Designing a minibinder against a Magnetospira SiaC family protein

The target is the SiaC family regulatory phosphoprotein domain-containing protein from Magnetospira sp.

Target sequence: MDHRSGEQDAMDPLRIAATKNTPEVTFDFAANRFALCGKSYPEDARSFYDPLLEKLHRHFEPSNSGDVVFDIDLTVFDSSTTRVLADLFEVLDVAGARGMTVALHWACGKGDEDLKEKGVTLAEEMTFANFTLRRKEDSAPQDGA

Starting binder sequence: MSRDELRRRLMEAASRDMRDVLQNVGLSEEDREKYRRRLRRLYEYYAGDDEEEFDELWRRLSA

Structure prediction before any mutation:
Amino acid sequence: MDHRSGEQDAMDPLRIAATKNTPEVTFDFAANRFALCGKSYPEDARSFYDPLLEKLHRHFEPSNSGDVVFDIDLTVFDSSTTRVLADLFEVLDVAGARGMTVALHWACGKGDEDLKEKGVTLAEEMTFANFTLRRKEDSAPQDGA
Amino acid sequence: MSRDELRRRLMEAASRDMRDVLQNVGLSEEDREKYRRRLRRLYEYYAGDDEEEFDELWRRLSA
Repeated sequence: MDHRSGEQDAMDPLRIAATKNTPEVTFDFAANRFALCGKSYPEDARSFYDPLLEKLHRHFEPSNSGDVVFDIDLTVFDSSTTRVLADLFEVLDVAGARGMTVALHWACGKGDEDLKEKGVTLAEEMTFANFTLRRKEDSAPQDGA
Repeated sequence: MSRDELRRRLMEAASRDMRDVLQNVGLSEEDREKYRRRLRRLYEYYAGDDEEEFDELWRRLSA
């Protein structure tokens, strides 16, 4: 008899197509690879993002090991999305605190200092997850960055 | 699931995560304060801005 979590339900991959106002969402729970890409100024950020946050919480809650890659490539986003990103960053930092190796990548274009600063500010208190700026114009893999 | 139910589940999950971290990860006083501020922010977003109620939650999680 197996008590751990009690559920055998592996979360299916989640894919939401981008719209004019919301990003593409690609969550591969089995691979621990997650991505947000595009623009984010939804009419109701909570309706769009809270179901995603709930799934991430459930996914990471039983885990204390493994590798996670989360890519954030948001070219423009509003203040409601900023609040969601802060919540997302905490979920990832807690996963790191539990023992997972968490790589959070923040994409920004060359010379987009405003987007860079927003990411750095959001990650300011991140302790256990690994925040990395990823400049889009890089042509080859590089150590660190 | 209704929006209110989802919000409640998110706050409950964040609280369980916080208890687990506080009990099982040796946090410096500075890091504990960082986590407290972040949980307070989630609390304000999902549950309300009652400072006394949050302080009681934090004490319970920190015990």

Nothing here is measured experimentally; both the structures and the effects on binding are computational predictions.

Problem: Binder R38, on helix 2, lies against target E90, forms a salt bridge with target D93 and hydrogen-bonds to the backbone of target E125. Evaluate R38Q: is the predicted binding better, worse or equivalent?

Solution: Worse, so the starting design remains the baseline. The variant cannot be placed reliably on the target. Glutamine is shorter and uncharged, and probably cannot tie this acidic patch together as arginine does.

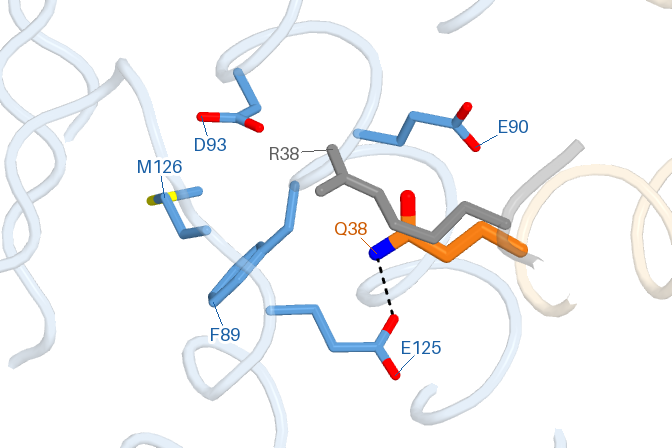
R38Q is shown near target E90, D93 and E125, with the old side chain gray, the new one orange and target residues blue. Only one of the repeated predictions is pictured each time, with dashes for its possible hydrogen bonds; a bond that most other predictions lack is treated as absent in the text.

Problem: Binder V25, in the loop between the helices, rests on target F128. Is V25L neutral as far as predicted binding goes?

Solution: No, it is strongly detrimental, and the binding geometry becomes uncertain. Leucine is also hydrophobic, so its extra length is the likelier fault.

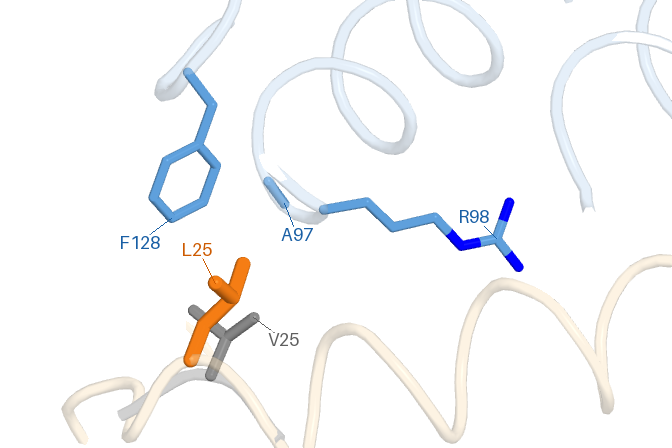
V25L is overlaid on the earlier pose, beside target A97, R98 and F128.

Problem: Binder K34, on helix 2, lies against target E125. Is the K34E version expected to bind better than the baseline?

Solution: No, it is predicted to be a poorer binder. No dependable arrangement emerges, plausibly because reversing the charge sets one glutamate against another.

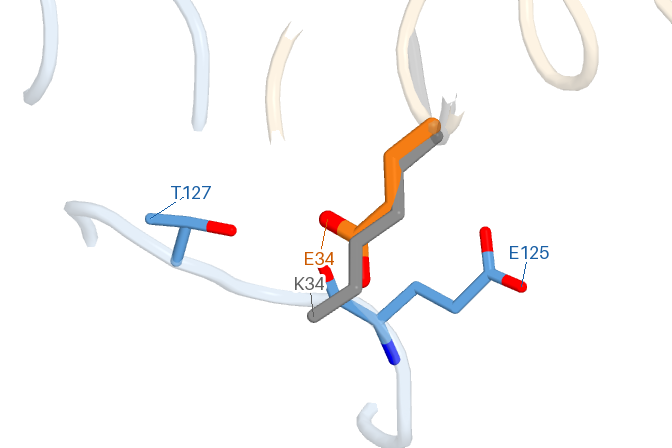
K34E is overlaid on the earlier pose, beside target E125 and T127.

Problem: Binder D17, on helix 1, hydrogen-bonds to target H57, touches target V94 and forms a salt bridge with target R98, while sitting near the like charge of target E61. Evaluate D17A: better, worse or equivalent predicted binding?

Solution: Better, and D17A joins the baseline. Alanine only grazes target V94 and R98. Removing the repulsion, along with the cost of partly burying a carboxylate, may outweigh the lost polar bonds.

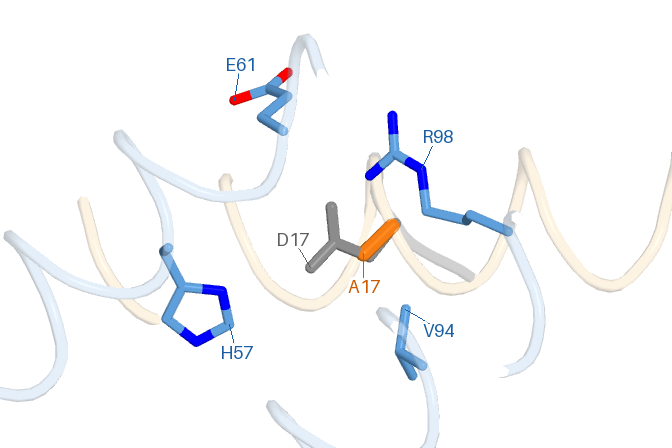
D17A is shown with target H57, E61, V94 and R98.

Problem: Binder V21, on helix 1, sits against target A97. Is V21F expected to be a neutral change for binding?

Solution: No, it is highly detrimental. The modelled complex is too uncertain to read contacts from, but a phenyl ring may be too bulky for a space that suits valine.

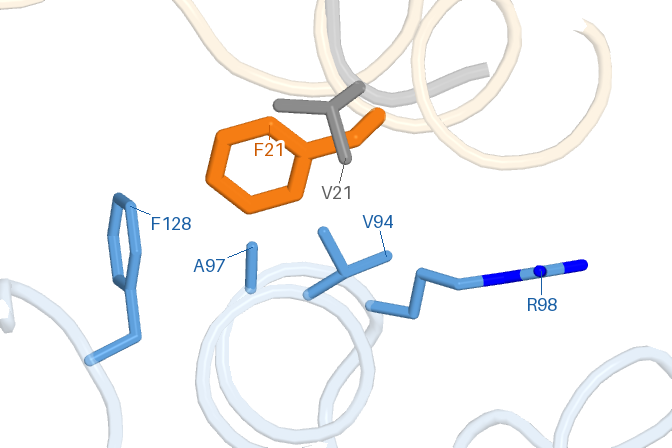
V21F is overlaid on the earlier pose, among target V94, A97, R98 and F128.

Problem: Binder K34 still touches target E125. Does the K34H version come out as a better predicted binder than the baseline?

Solution: No, a far poorer one, with no well-defined placement. Histidine is shorter than lysine and mostly neutral, so it probably complements the target glutamate less well.

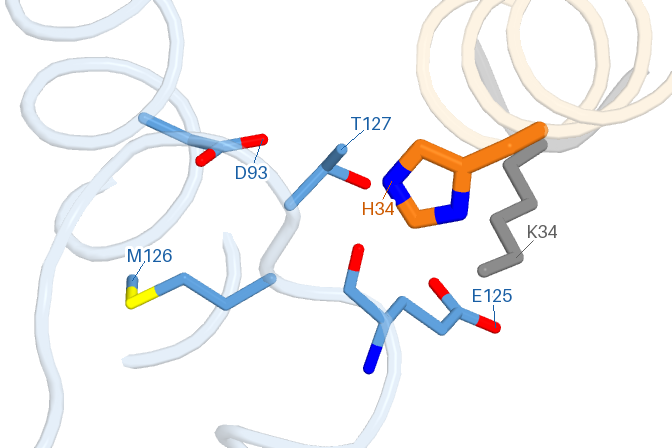
K34H is shown with target D93, E125, M126 and T127.

Problem: On helix 2, binder K34 contacts target E125, while binder L42 only brushes target R83 and D87. Evaluate K34Q with L42F: is the predicted binding better, worse or equivalent?

Solution: Much worse. The glutamine still touches target E125, and the phenylalanine lies against target D87. The lost positive charge or the added bulk could be responsible, but the pair does not reveal which.

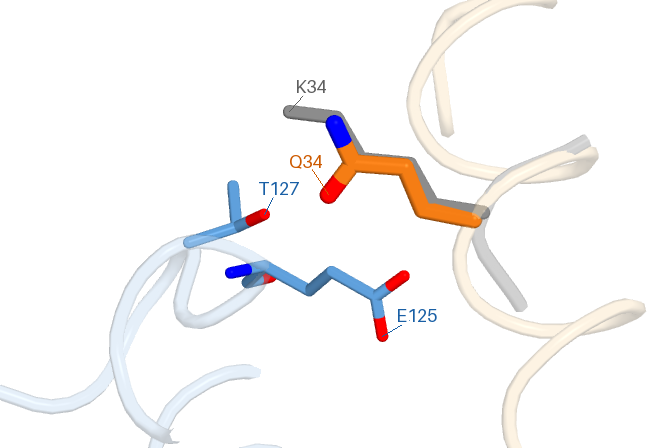
K34Q is shown with target E125 and T127.

Problem: Binder R37, on helix 2, forms a salt bridge with target E125. Is R37I neutral for predicted binding?

Solution: No, it is detrimental. Isoleucine makes no lasting contact with the target, which suggests that the salt bridge is worth keeping.

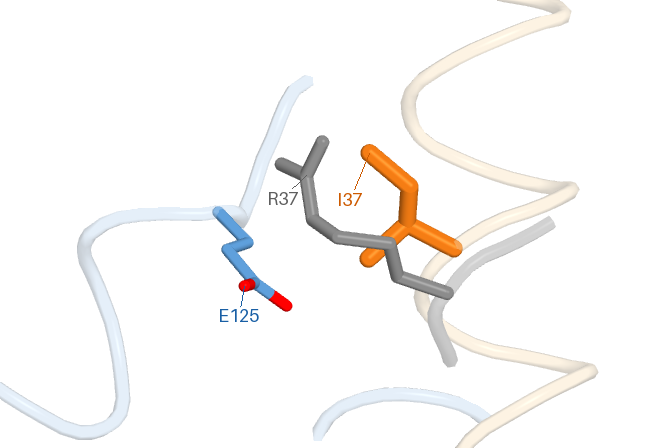
R37I is shown with target E125.

Problem: Binder Y35, on helix 2, hydrogen-bonds to target D93 and rests on target F128. Is the Y35F version predicted to bind better than the baseline?

Solution: Yes, far better, and the baseline now carries D17A and Y35F. The ring keeps its contact with target F128 and adds target V94, while binder D20 and V21 settle against target R98. The mutation removes only a hydroxyl, so a wholly nonpolar ring seems to suit this hydrophobic patch, even at the price of a hydrogen bond.

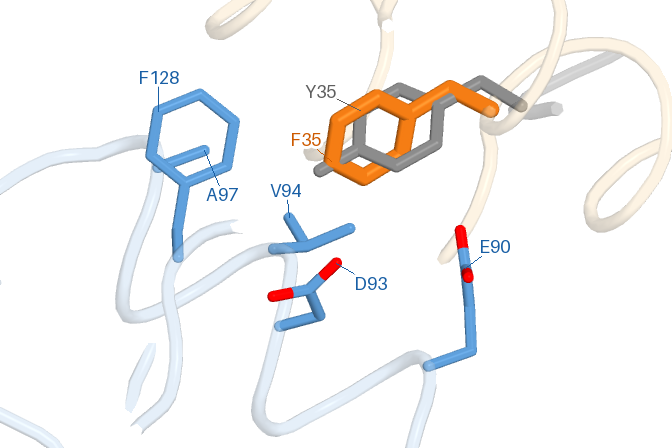
Y35F is shown with target E90, D93, V94, A97 and F128.

Problem: In the binder's loop, V25 now makes only glancing contact with target A97. Evaluate V25W: better, worse or equivalent predicted binding?

Solution: Much worse, and the variant finds no convincing position on the target. Leucine and tryptophan both fare badly here, suggesting that a light contact need not mean there is room to grow.

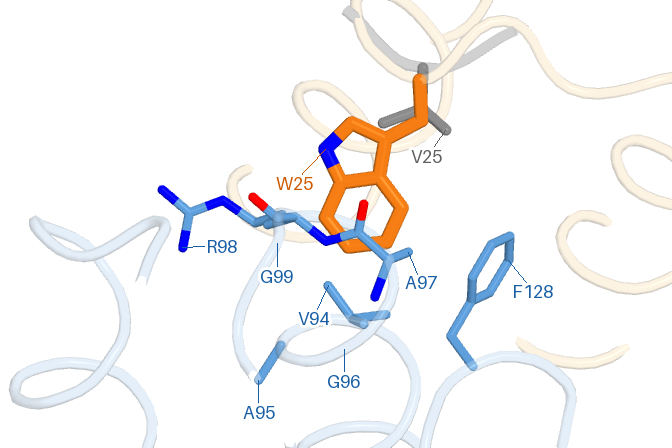
V25W is overlaid on the earlier pose, near target V94, A97, R98 and F128.

Problem: Binder R7, on helix 1, lies against target R46, bringing like charges close together. Is R7E a neutral change as far as predicted binding goes?

Solution: No, it is strongly detrimental, and the complex is no longer modelled with confidence. Glutamate could in principle turn the repulsion into a salt bridge, so the contacts do not explain this result.

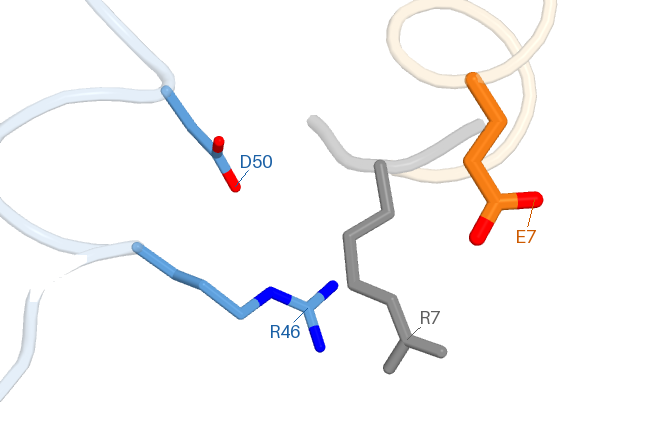
R7E is overlaid on the earlier pose, beside target R46 and D50.

Problem: Binder L10, on helix 1, nestles against target D50, L53 and E54. Is the L10I version a better predicted binder than the baseline?

Solution: No, it is far poorer. Isoleucine keeps target D50 and E54 but misses target L53, and binder F35 loses touch with target V94. Moving the branch closer to the backbone probably spoils the fit, although the side chain is no smaller.

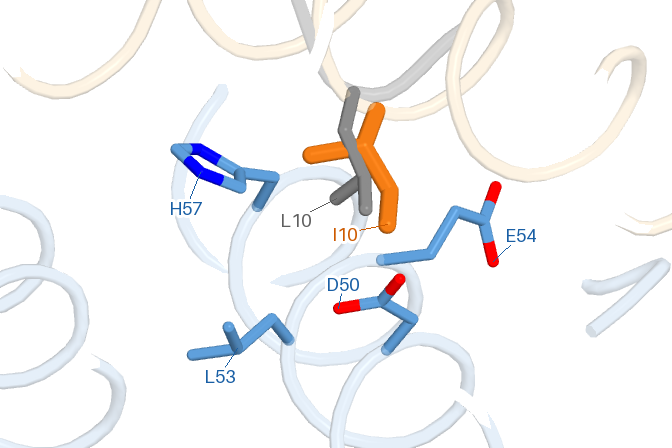
L10I is shown with target D50, L53, E54 and H57.

Problem: Binder D20, on helix 1, lies against target R98 and forms a salt bridge with it. Evaluate D20Y: is binding expected to be better, worse or equivalent?

Solution: Much worse. Tyrosine touches target R98 and hydrogen-bonds to target N64, but the salt bridge disappears, as does the contact of binder V21 with target R98. These losses apparently outweigh both the new bond and the easing of charge crowding between binder R7 and target R46.

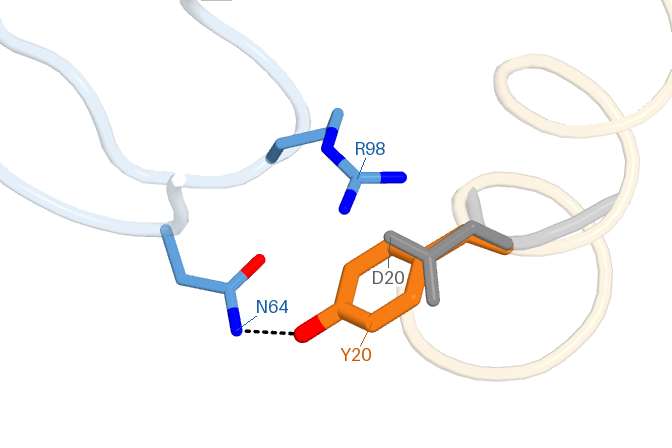
D20Y is shown with target N64 and R98.

Problem: Consider again binder D20 and its salt bridge with target R98. Is D20E neutral for predicted binding?

Solution: No, it is detrimental. Glutamate keeps the salt bridge, binder Y46 gains a hydrogen bond to target R46, and the charge of binder R7 is no longer close to that arginine. These contacts do not account for the decline, though a longer, more flexible side chain may cost more to hold in place.

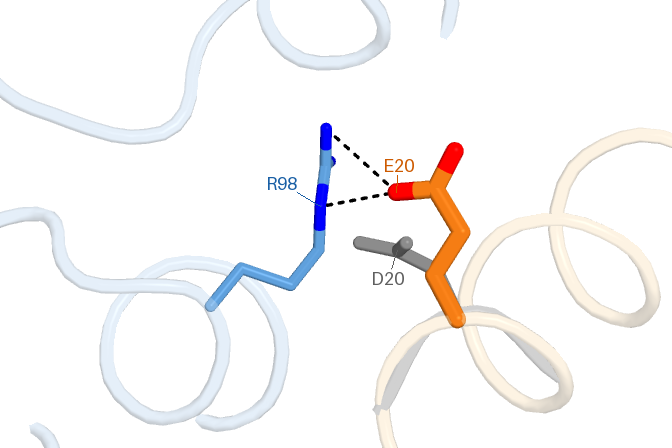
D20E is shown with target R98.

Problem: In the baseline, binder R7 still leans on the like-charged target R46. Is the R7Y version expected to be the better binder?

Solution: No, it is predicted to be far poorer, and its placement is unresolved. With glutamate also faring badly, arginine seems to contribute something that its contacts do not reveal.

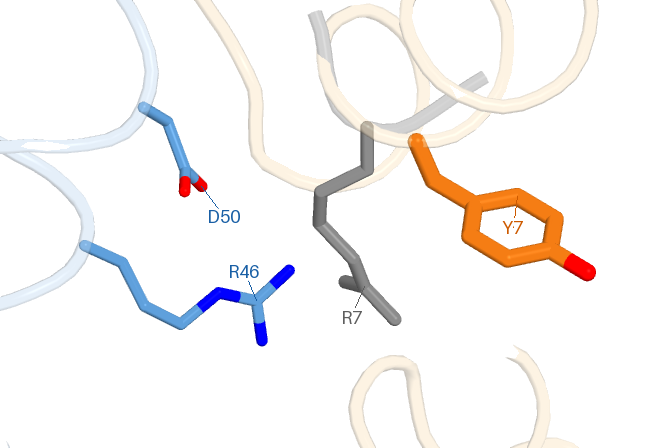
R7Y is overlaid on the earlier pose, beside target R46 and D50.

Problem: Binder R16, on helix 1, forms a salt bridge with target E61, and binder F35 rests on target V94 and F128. Evaluate R16K with F35M: better, worse or equivalent predicted binding?

Solution: Much worse. Lysine lies against target E61 and preserves the salt bridge, while methionine keeps target F128 but loses target V94. Losing the ring's broad surface is a plausible cause, though neither mutation is tested alone.

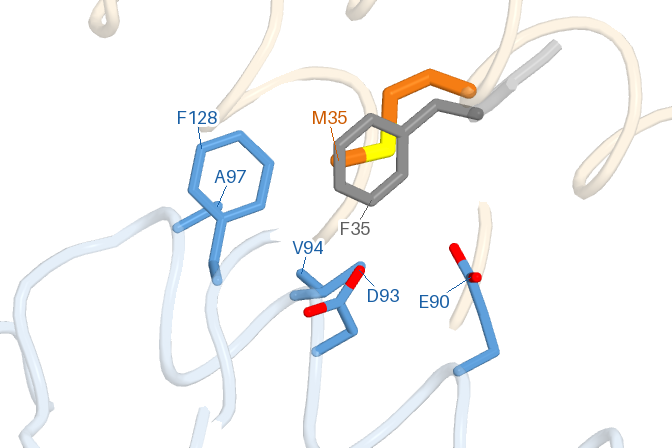
F35M is shown with target E90, D93, V94, A97 and F128.

Problem: On helix 2, binder L39 has no consistent contact with the target, and binder L42 touches target D87. Is L39F with L42M neutral as far as predicted binding goes?

Solution: No, it is beneficial, and both mutations join the baseline. Phenylalanine just brushes target E90, while methionine reaches target H57 as well as D87. Along helix 1, binder R9, L10 and A13 gain contacts with target E54, H57 and E61 respectively, although binder L10 leaves target D50. The pair may seat the helices more snugly, but neither mutation can be credited alone.

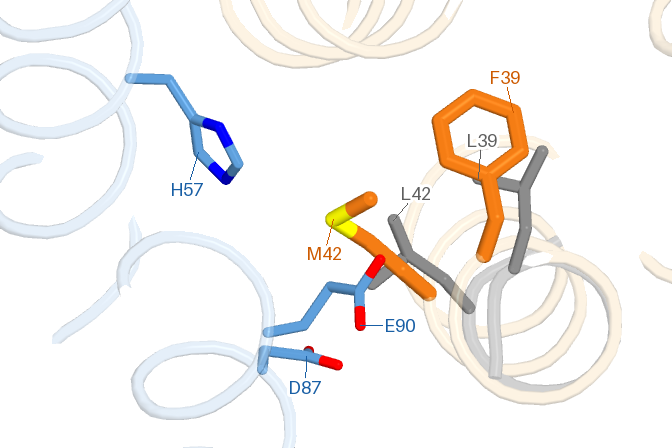
L42M and L39F are shown with target H57, D87 and E90.

Problem: In this new baseline, binder K34 continues to rest against target E125. Is the K34E version now a better predicted binder?

Solution: No, it is far poorer, again without a trustworthy bound arrangement. Repulsion from target E125 remains the likely reason, and the intervening mutations do not rescue it.

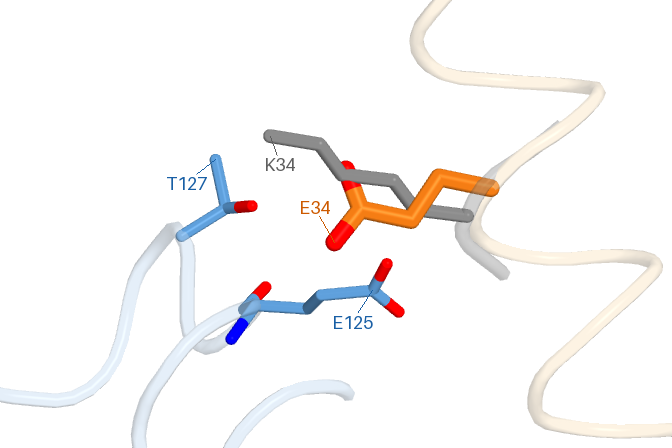
K34E is overlaid on the earlier pose, next to target E125 and T127.

Problem: Binder L10 now contacts target L53, E54 and H57, and binder F39 skims target E90. Evaluate L10V with F39V: is the predicted binding better, worse or equivalent?

Solution: Much worse, so the baseline stands. Binder V10 touches target D50, L53 and E54 but not H57, and binder V39 has no persistent partner. Binder A13 and R16 stop packing against target E61, and binder A14 leaves target H57. New contacts from binder V21 to target V94 and binder R41 to target E125 do not compensate. The smaller side chains may let helix 1 shift, though their separate effects are unknown.

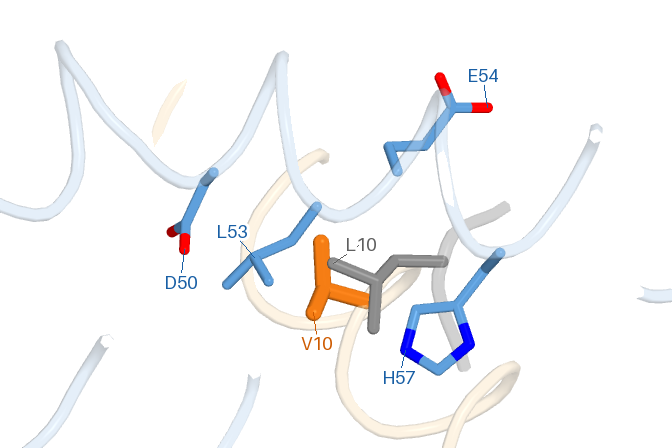
L10V is shown with target D50, L53, E54 and H57.

The best design overall carries D17A, Y35F, L39F and L42M. It is predicted to bind far better than the starting design, and its interface is modelled with confidence.

Final binder sequence: MSRDELRRRLMEAASRAMRDVLQNVGLSEEDREKFRRRFRRMYEYYAGDDEEEFDELWRRLSA

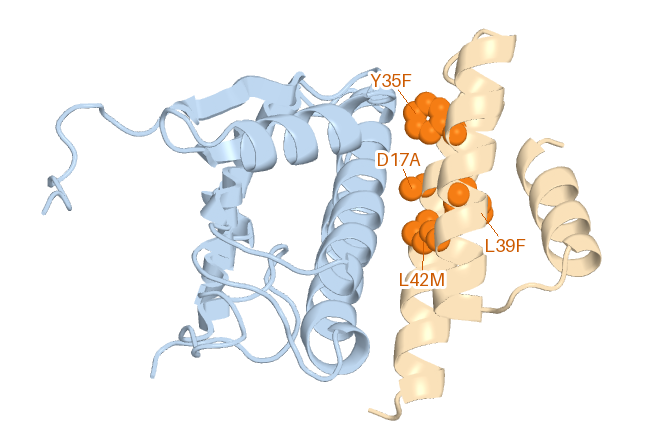
The whole final complex is shown with the target pale blue, the binder pale orange and the side chains that differ from the start as orange spheres.

Against this target, the predictions favor closely fitted nonpolar side chains flanked by complementary charges. On the binder, that means leucine at 10 against target L53, E54 and H57, alanine rather than aspartate at 17 near target E61, and phenylalanine at 35 against target V94 and F128. Compact valines are preferred at binder positions 21 and 25, and phenylalanine at 39 with methionine at 42 is favored as a pair.

Among the charges, the predictions favor binder K34, R37 and R38 facing the acidic patch of target E90, D93 and E125, and the short acid of binder D20 paired with target R98. They also favor keeping binder R7, despite its nearness to target R46. They disfavor removing or reversing these charges, enlarging binder positions 20, 21 or 25, and placing a beta-branched side chain at binder position 10.